# Nanobody swaps against an Exiguobacterium DUF1798 family protein

The target is a DUF1798 family protein from Exiguobacterium: MTIEPLLQEIERIYQAGRNGQEYDFQTEVVPFVAKADTLIADWQQNAQNSPYLRPAMVESAVDQLKQLSVQAFQPKTSLKRFNETIKSVRYIDQLMQ

The starting nanobody binder, numbered sequentially rather than by an antibody scheme: QVQLVETGGGLVQAGGSLRLSCATSGFGPNYLSKGWYRQAPGKERELVASIFSSGYLFYADSVKGRFTISRDNAKNTISLEMNSLKPDDTAVYYCNIAEAGDPGRTNWGQGTQVTVSS

Predicted complex (target, then binder):
């Protein structure tokens, strides 16, 4: 199981927000974070069984994914830090492939 | 049954500070977020600040840098520290909880009035 679809959706949301897209908190932000939490939990369950990932790497990636799912809707935050976090999680996900 | 009780509102001069508190009870362990909204007369209720169960914070642009949300899980409370208050912050402030199982369903308190005079 890969988390790449969630990462791509997070990137799309962040980029649209930087281009002026506004999001309603209750009807758009909250439902997305709820969906992301489910996907992250499913990914974690698979990643914990991988022979290629140490538990600390999995825990770090889960924390970063939870951060990104909220930060996607905060386009005034650092683009550099956002991209670095995306790359870090993407790398960890690719290691278990 | 979810119960929400807001306290701490009042009258304050522009530039002043207030701290709001909300006692929360009756929600399950699977909450998604807890937060503060406000509604001024003739306007729609708008988000002020929220804290997700993960600990991540979300602020409306209009209050960022001036307001701080916090939670005390042991006491089942959330607080809103409001600094550098402006007349535009005048509103009834509501606490709410979004539950993970039904994120579109929210629970509201009765609200607390904040009035900022110039």
């Amino acid at each position: 199981m890969t988390i790449e679809p969630l990462l791509q959706e997070i990137e799309r949301i962040y980029q649209a927000g930087r281009n002026g897209q506004e999001y309603d908190f209750q009807t758009e932000v909250v439902p997305f974070v709820a969906k992301a939490d489910t996907l992250i939990a499913d990914w974690q369950q698979n990643a914990q069984n991988s022979p290629y990932l140490r538990p600390a790497m999995v825990e770090s990636a889960v924390d970063q994914l939870k951060q990104l799912s909220v930060q996607a809707f905060q386009p005034k935050t650092s683009l550099k830090r956002f991209n670095e976090t995306i790359k870090s999680v993407r790398y960890i996900d690719q290691l278990m492939q | 049954q979810v119960q929400l009780v807001e306290t701490g509102g009042g009258l304050v001069q522009a530039g002043g500070s207030l701290r709001l508190s909300c006692a929360t009870s009756g929600f399950g362990p699977n909450y998604l977020s807890k937060g503060w909204y406000r509604q001024a007369p003739g306007k729609e209720r708008e988000l002020v600040a929220s804290i997700f169960s993960s600990g991540y914070l979300f602020y409306a642009d209009s209050v960022k840098g001036r307001f701080t949300i916090s939670r005390d899980n042991a006491k089942n409370t959330i607080s809103l520290e409001m600094n550098s208050l402006k007349p535009d912050d005048t509103a009834v402030y509501y606490c709410n909880i979004a539950e993970a199982g039904d994120p579109g369903r929210t629970n509201w308190g009765q609200g607390t009035q904040v009035t900022v005079s110039s």

All structures and outcomes here come from computational prediction, not measurement.

## S50K

The binder's S50, in CDR2, rests against target F25. Judge the S50K design: does predicted binding drop?

Yes, it drops sharply, leaving no reliable pose. Lysine's long, charged side chain probably fits poorly against the phenyl ring. The starting sequence remains the running best.

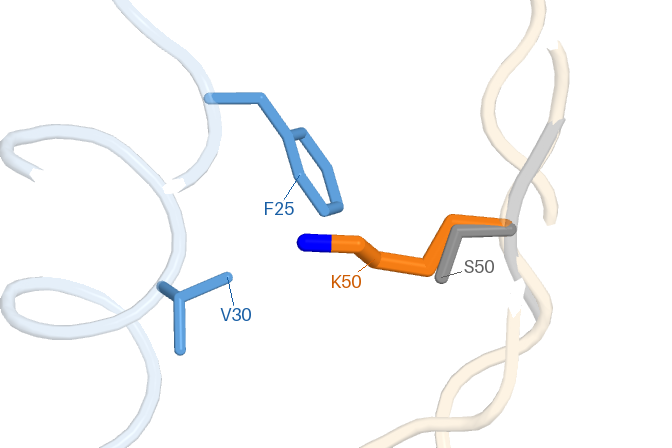
S50K overlaid on the earlier pose, with the old side chain gray, the new one orange, and target F25 and V30 blue. Dashes in these pictures mark polar contacts in a single prediction; only those that persist from model to model count as bonds in the text.

## Y56T

The binder's Y56, in CDR2, lies against target K66, Q67 and V70. Does Y56T tighten or loosen the modelled complex?

It tightens the complex, and this design becomes the running best. T56 keeps only the contact with V70, which binder F58 now also reaches. A smaller side chain may let the loop settle better.

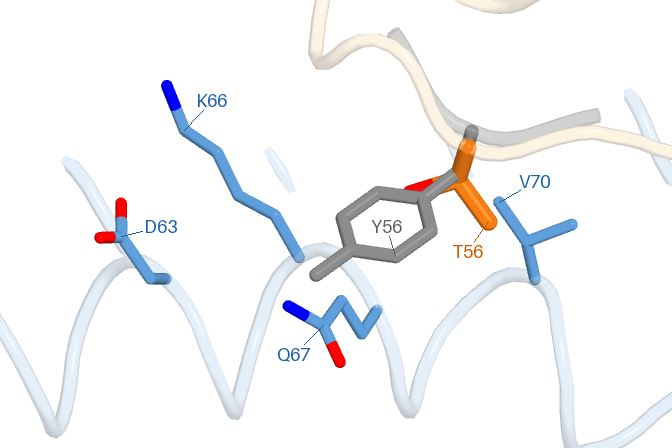
Y56T beside target D63, K66, Q67 and V70.

## T56I, L57T and P103V

Binder T56 touches target V70, L57 makes a backbone hydrogen bond to target Q74, and P103 in CDR3 grazes target Q26 and V30. Is the effect of T56I, L57T and P103V on predicted affinity positive, negative, or null?

Positive, and all three carry forward. I56 spans target K66, Q67 and V70, T57 loses the hydrogen bond, and V103 nestles against Q26, bonding to it through the backbone. The added contacts plausibly outweigh the loss, though no single swap can take the credit.

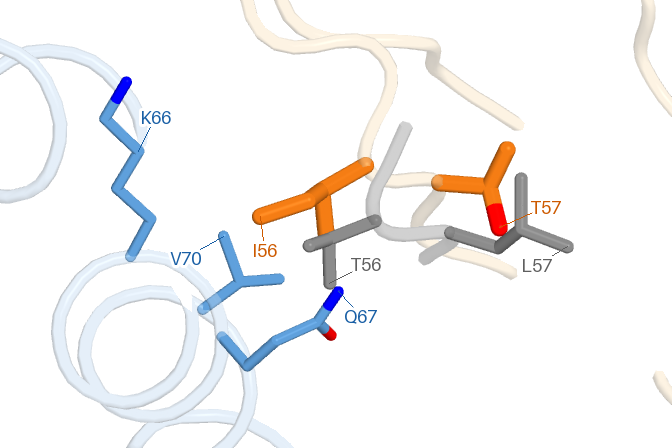
T56I and L57T with target K66, Q67 and V70.

## F52Y, F58W and R105L

In CDR2, binder F52 contacts target F25, V30, V33 and V70, and binder F58 contacts F25, V70, F73 and Q74. In CDR3, R105 meets target Q26 and T27. Judge F52Y, F58W and R105L together: does predicted binding drop?

Yes, steeply, and no dependable pose emerges. The enlarged rings may crowd the hydrophobic patch, but the swaps' effects cannot be separated.

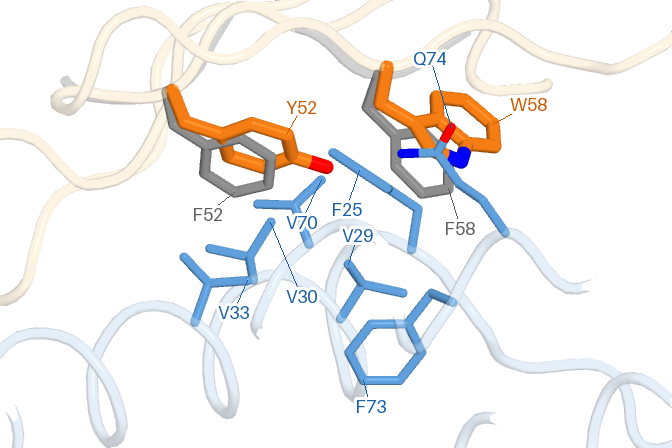
F52Y and F58W on the earlier pose, among target residues including F25, V70 and F73.

## I56D

Binder I56 sits against target K66, Q67 and V70. In the model, does I56D tighten or loosen the complex?

It loosens it greatly, and the binder cannot be placed with confidence. Although K66 offers a positive charge, this site probably rewards nonpolar contact, and removing water from a carboxylate beside V70 would be costly.

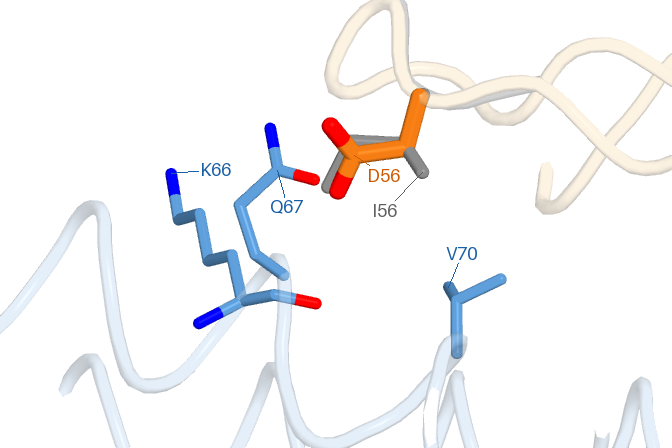
I56D on the earlier pose, with target K66, Q67 and V70.

## F58M

Binder F58 lies among target F25, V70, F73 and Q74. Is the effect of F58M on computed affinity positive, negative, or null?

Strongly negative. Methionine touches the same residues, so the contacts alone do not explain it. A flat, rigid ring may suit these aromatic neighbors better than a flexible chain.

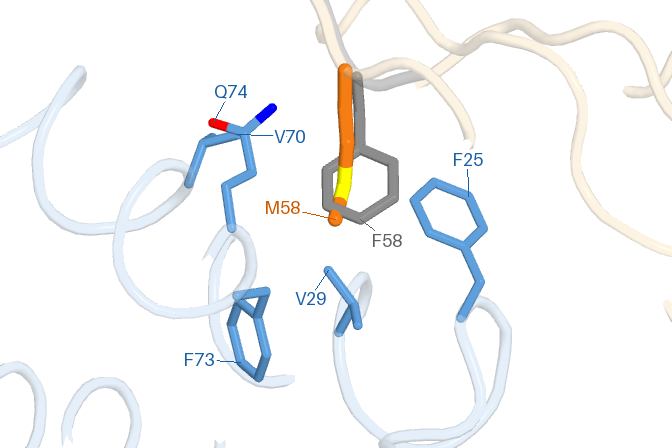
F58M with target F25, V29, V70, F73 and Q74.

## G104D

Binder G104, in CDR3, only brushes target Q26. Judge the G104D design: does predicted binding drop?

Yes, it drops. D104 hardly engages the target. Binder Y37 gains a hydrogen bond to Q26, but V103 loses its own, and R105 leaves target Q26 and T27. Glycine may permit the loop shape those neighbors need.

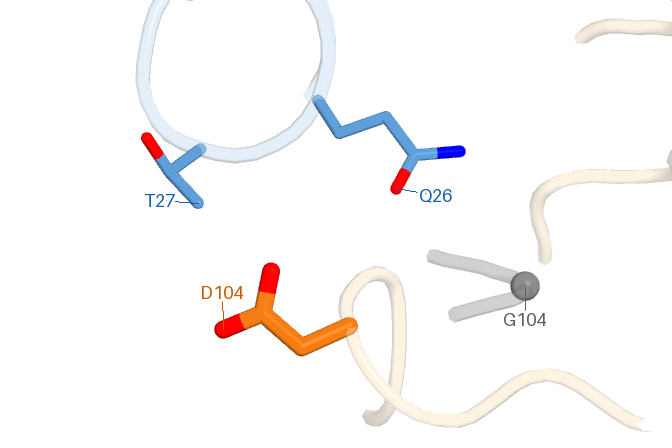
G104D near target Q26 and T27, with the old binder overlaid on the new pose.

## S50N

Binder S50 still touches target F25. Does S50N tighten or loosen the modelled complex?

It tightens the complex, and N50 joins the running best. Asparagine keeps the F25 contact, while binder framework residue W108 now reaches target Q26. A modestly larger, neutral side chain may fill the space without crowding it.

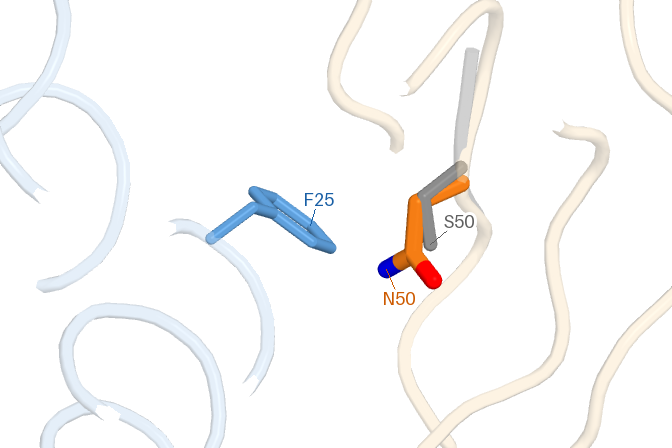
S50N beside target F25.

## G104H

Binder G104 skims target Q26. Is the effect of G104H on predicted affinity positive, negative, or null?

Negative. H104 finds no lasting partner, and binder N96 and V103 both lose hydrogen bonds to Q26. As with aspartate, adding a side chain seems to disturb CDR3.

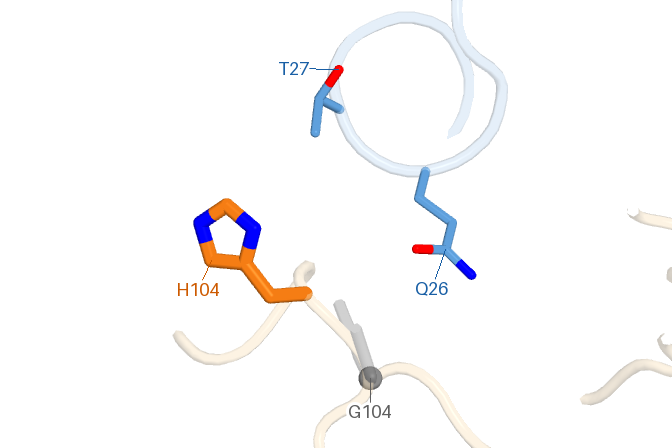
G104H near target Q26 and T27.

## N50M, N96L and V103H

Binder N50 contacts target F25, while N96 and V103, in CDR3, hydrogen-bond to target Q26. Judge N50M, N96L and V103H together: does predicted binding drop?

Yes, it falls a long way. M50 still meets F25, but neither L96 nor H103 holds the target steadily. Losing their bonds to Q26 is a likely contributor, although no swap is isolated.

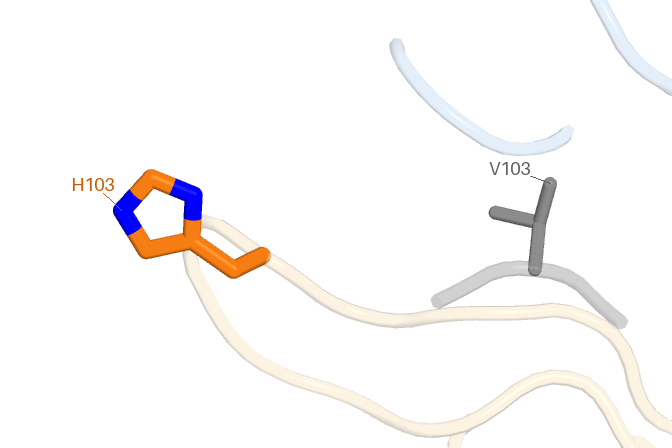
V103H, with the old binder overlaid on the new pose and no target residue near enough to draw.

## S33A, N50Y and V103L

Binder S33, in CDR1, grazes target V30, while binder N50 and V103 contact target F25 and Q26, respectively. Do S33A, N50Y and V103L tighten or loosen the modelled complex?

They loosen it greatly. A33 has no stable contact, Y50 stays on F25, and L103 touches target Q26, T27 and P31 without the backbone hydrogen bond. Binder F52 loses target F25 and V70, perhaps crowded by the tyrosine, though any of the swaps could contribute.

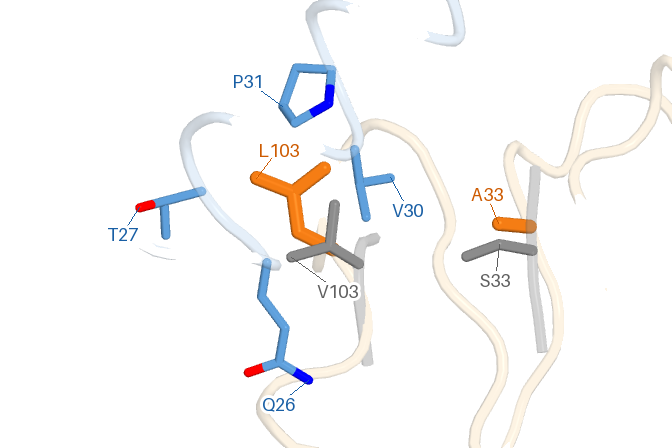
V103L and S33A with target Q26, T27, V30 and P31.

## S33L

Binder S33 makes only glancing contact with target V30. Is the effect of S33L on predicted affinity positive, negative, or null?

Strongly negative. Leucine reaches target F25 and V30, but the pose shifts and binder L32 and F52 lose V30. The added bulk appears to displace existing packing.

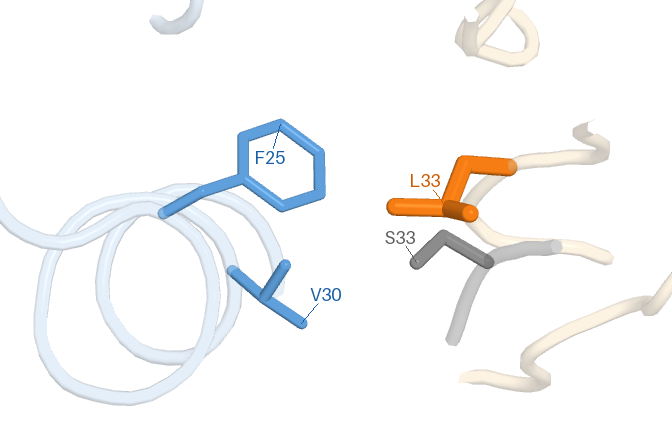
S33L with target F25 and V30.

## F58Y, G101R and R105K

Binder F58 touches target F25, V70, F73 and Q74. In CDR3, G101 has no consistent partner and R105 meets target Q26 and T27. Judge F58Y, G101R and R105K together: does predicted binding drop?

Yes, sharply. Y58 keeps the ring's contacts, but neither R101 nor K105 settles on the target. Target Q26 loses its hydrogen bonds with binder N96 and V103 and its contact with W108. This suggests a disturbed CDR3, without clearing F58Y.

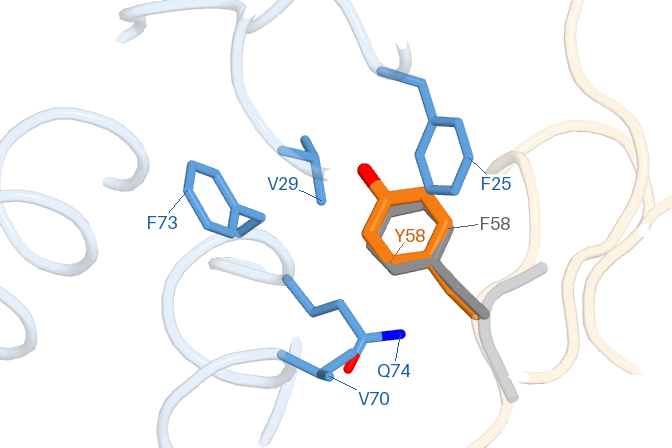
F58Y with target F25, V29, V70, F73 and Q74.

## S33W

Binder S33 sits just within reach of target V30. In the model, does S33W tighten or loosen the complex?

It loosens it greatly. Tryptophan itself only brushes V30, while the pose shifts and binder L32 and F52 again lose that residue. As with leucine, there seems to be too little room.

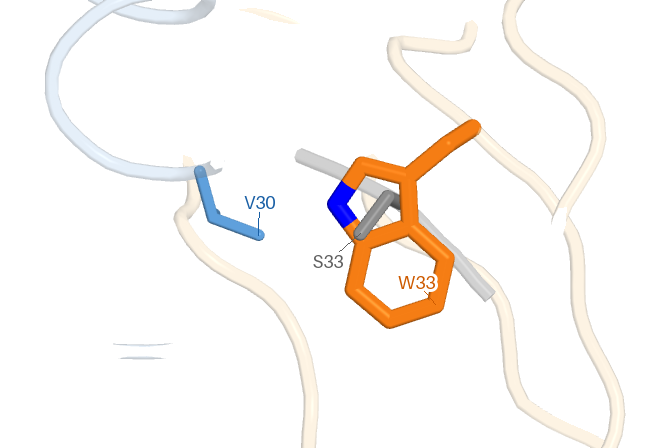
S33W beside target V30.

## S53G, I56K and G104L

Binder S53, in CDR2, has no regular contact, I56 lies along target K66, Q67 and V70, and G104 grazes target Q26. Is the effect of S53G, I56K and G104L on predicted affinity positive, negative, or null?

Strongly negative, with no trustworthy pose. Lysine may repel target K66, and leucine may distort CDR3, but their shares are unknown.

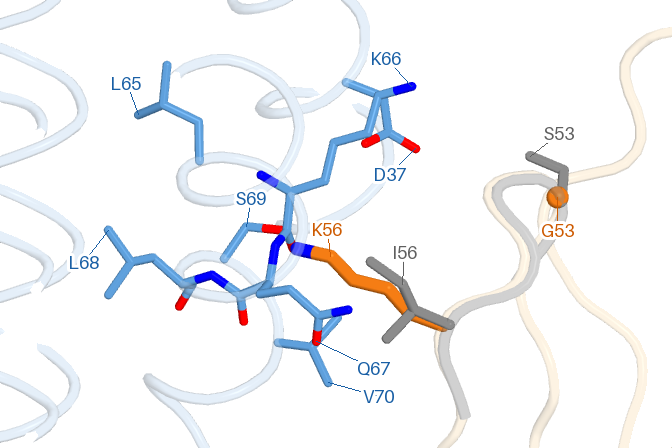
I56K and S53G on the earlier pose, near target residues including D37, K66, Q67 and V70.

## F52M

Binder F52 bridges target F25, V30, V33 and V70. Judge the F52M design: does predicted binding drop?

Yes, it drops steeply. The binder adopts a different pose in which M52 retains only F25. The ring probably sets the binder's orientation by fitting among the valines.

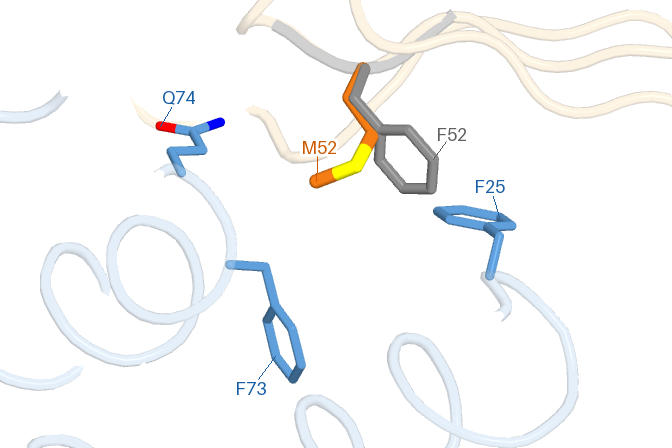
F52M with target F25, F73 and Q74, the old binder overlaid on the new pose.

## N96W

Binder N96 hydrogen-bonds to target Q26. Does N96W tighten or loosen the modelled complex?

It loosens it greatly. Tryptophan presses against target F25 and Q26, but the hydrogen bond disappears and binder V103 lets go of Q26. Extra bulk apparently cannot replace these polar interactions.

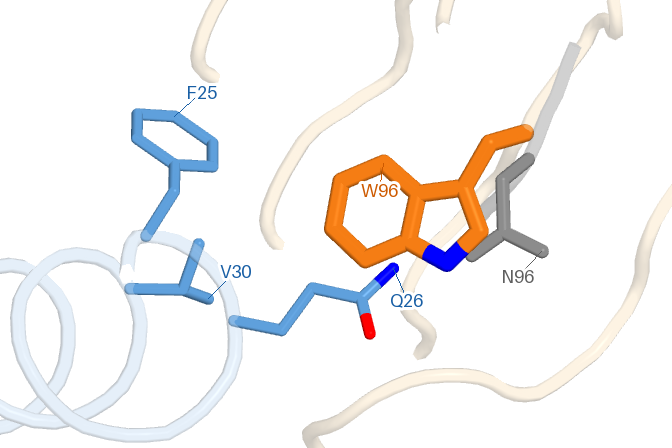
N96W with target F25, Q26 and V30.

## What this target wants

The best design overall carries S50N, Y56I, L57T and P103V. It is predicted to bind far better than the start, with a confidently modelled interface.

Its sequence is: QVQLVETGGGLVQAGGSLRLSCATSGFGPNYLSKGWYRQAPGKERELVANIFSSGITFYADSVKGRFTISRDNAKNTISLEMNSLKPDDTAVYYCNIAEAGDVGRTNWGQGTQVTVSS

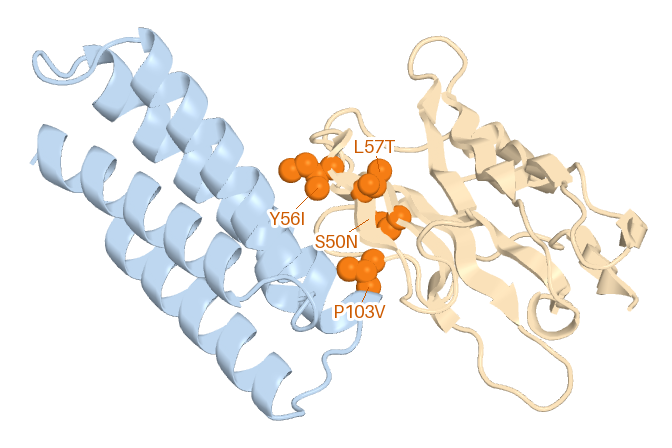
The final complex, with the target pale blue, the binder pale orange and the changed side chains as orange spheres.

The predictions favor phenylalanines at binder positions 52 and 58, covering the target's hydrophobic surface of F25, V30, V33, V70 and F73. Beside them, they favor compact, neutral asparagine at 50 and an uncharged, branched side chain at 56. Binder L32 and L47 extend the nonpolar contact, and D61 forms a salt bridge with target K76, though none of these is varied.

Target Q26 is the main polar anchor. The favored arrangement gives it hydrogen bonds from binder N96 and the V103 backbone, surrounds it with Y37, R105 and W108, and keeps glycine at 104.

The predictions disfavor bulk at binder positions 33 and 96, lysine at 50, charge at 56, and methionine in place of either central ring. In these models, a larger side chain's new contacts tend not to pay when they displace the packing on target V30 or the hydrogen bonds to Q26.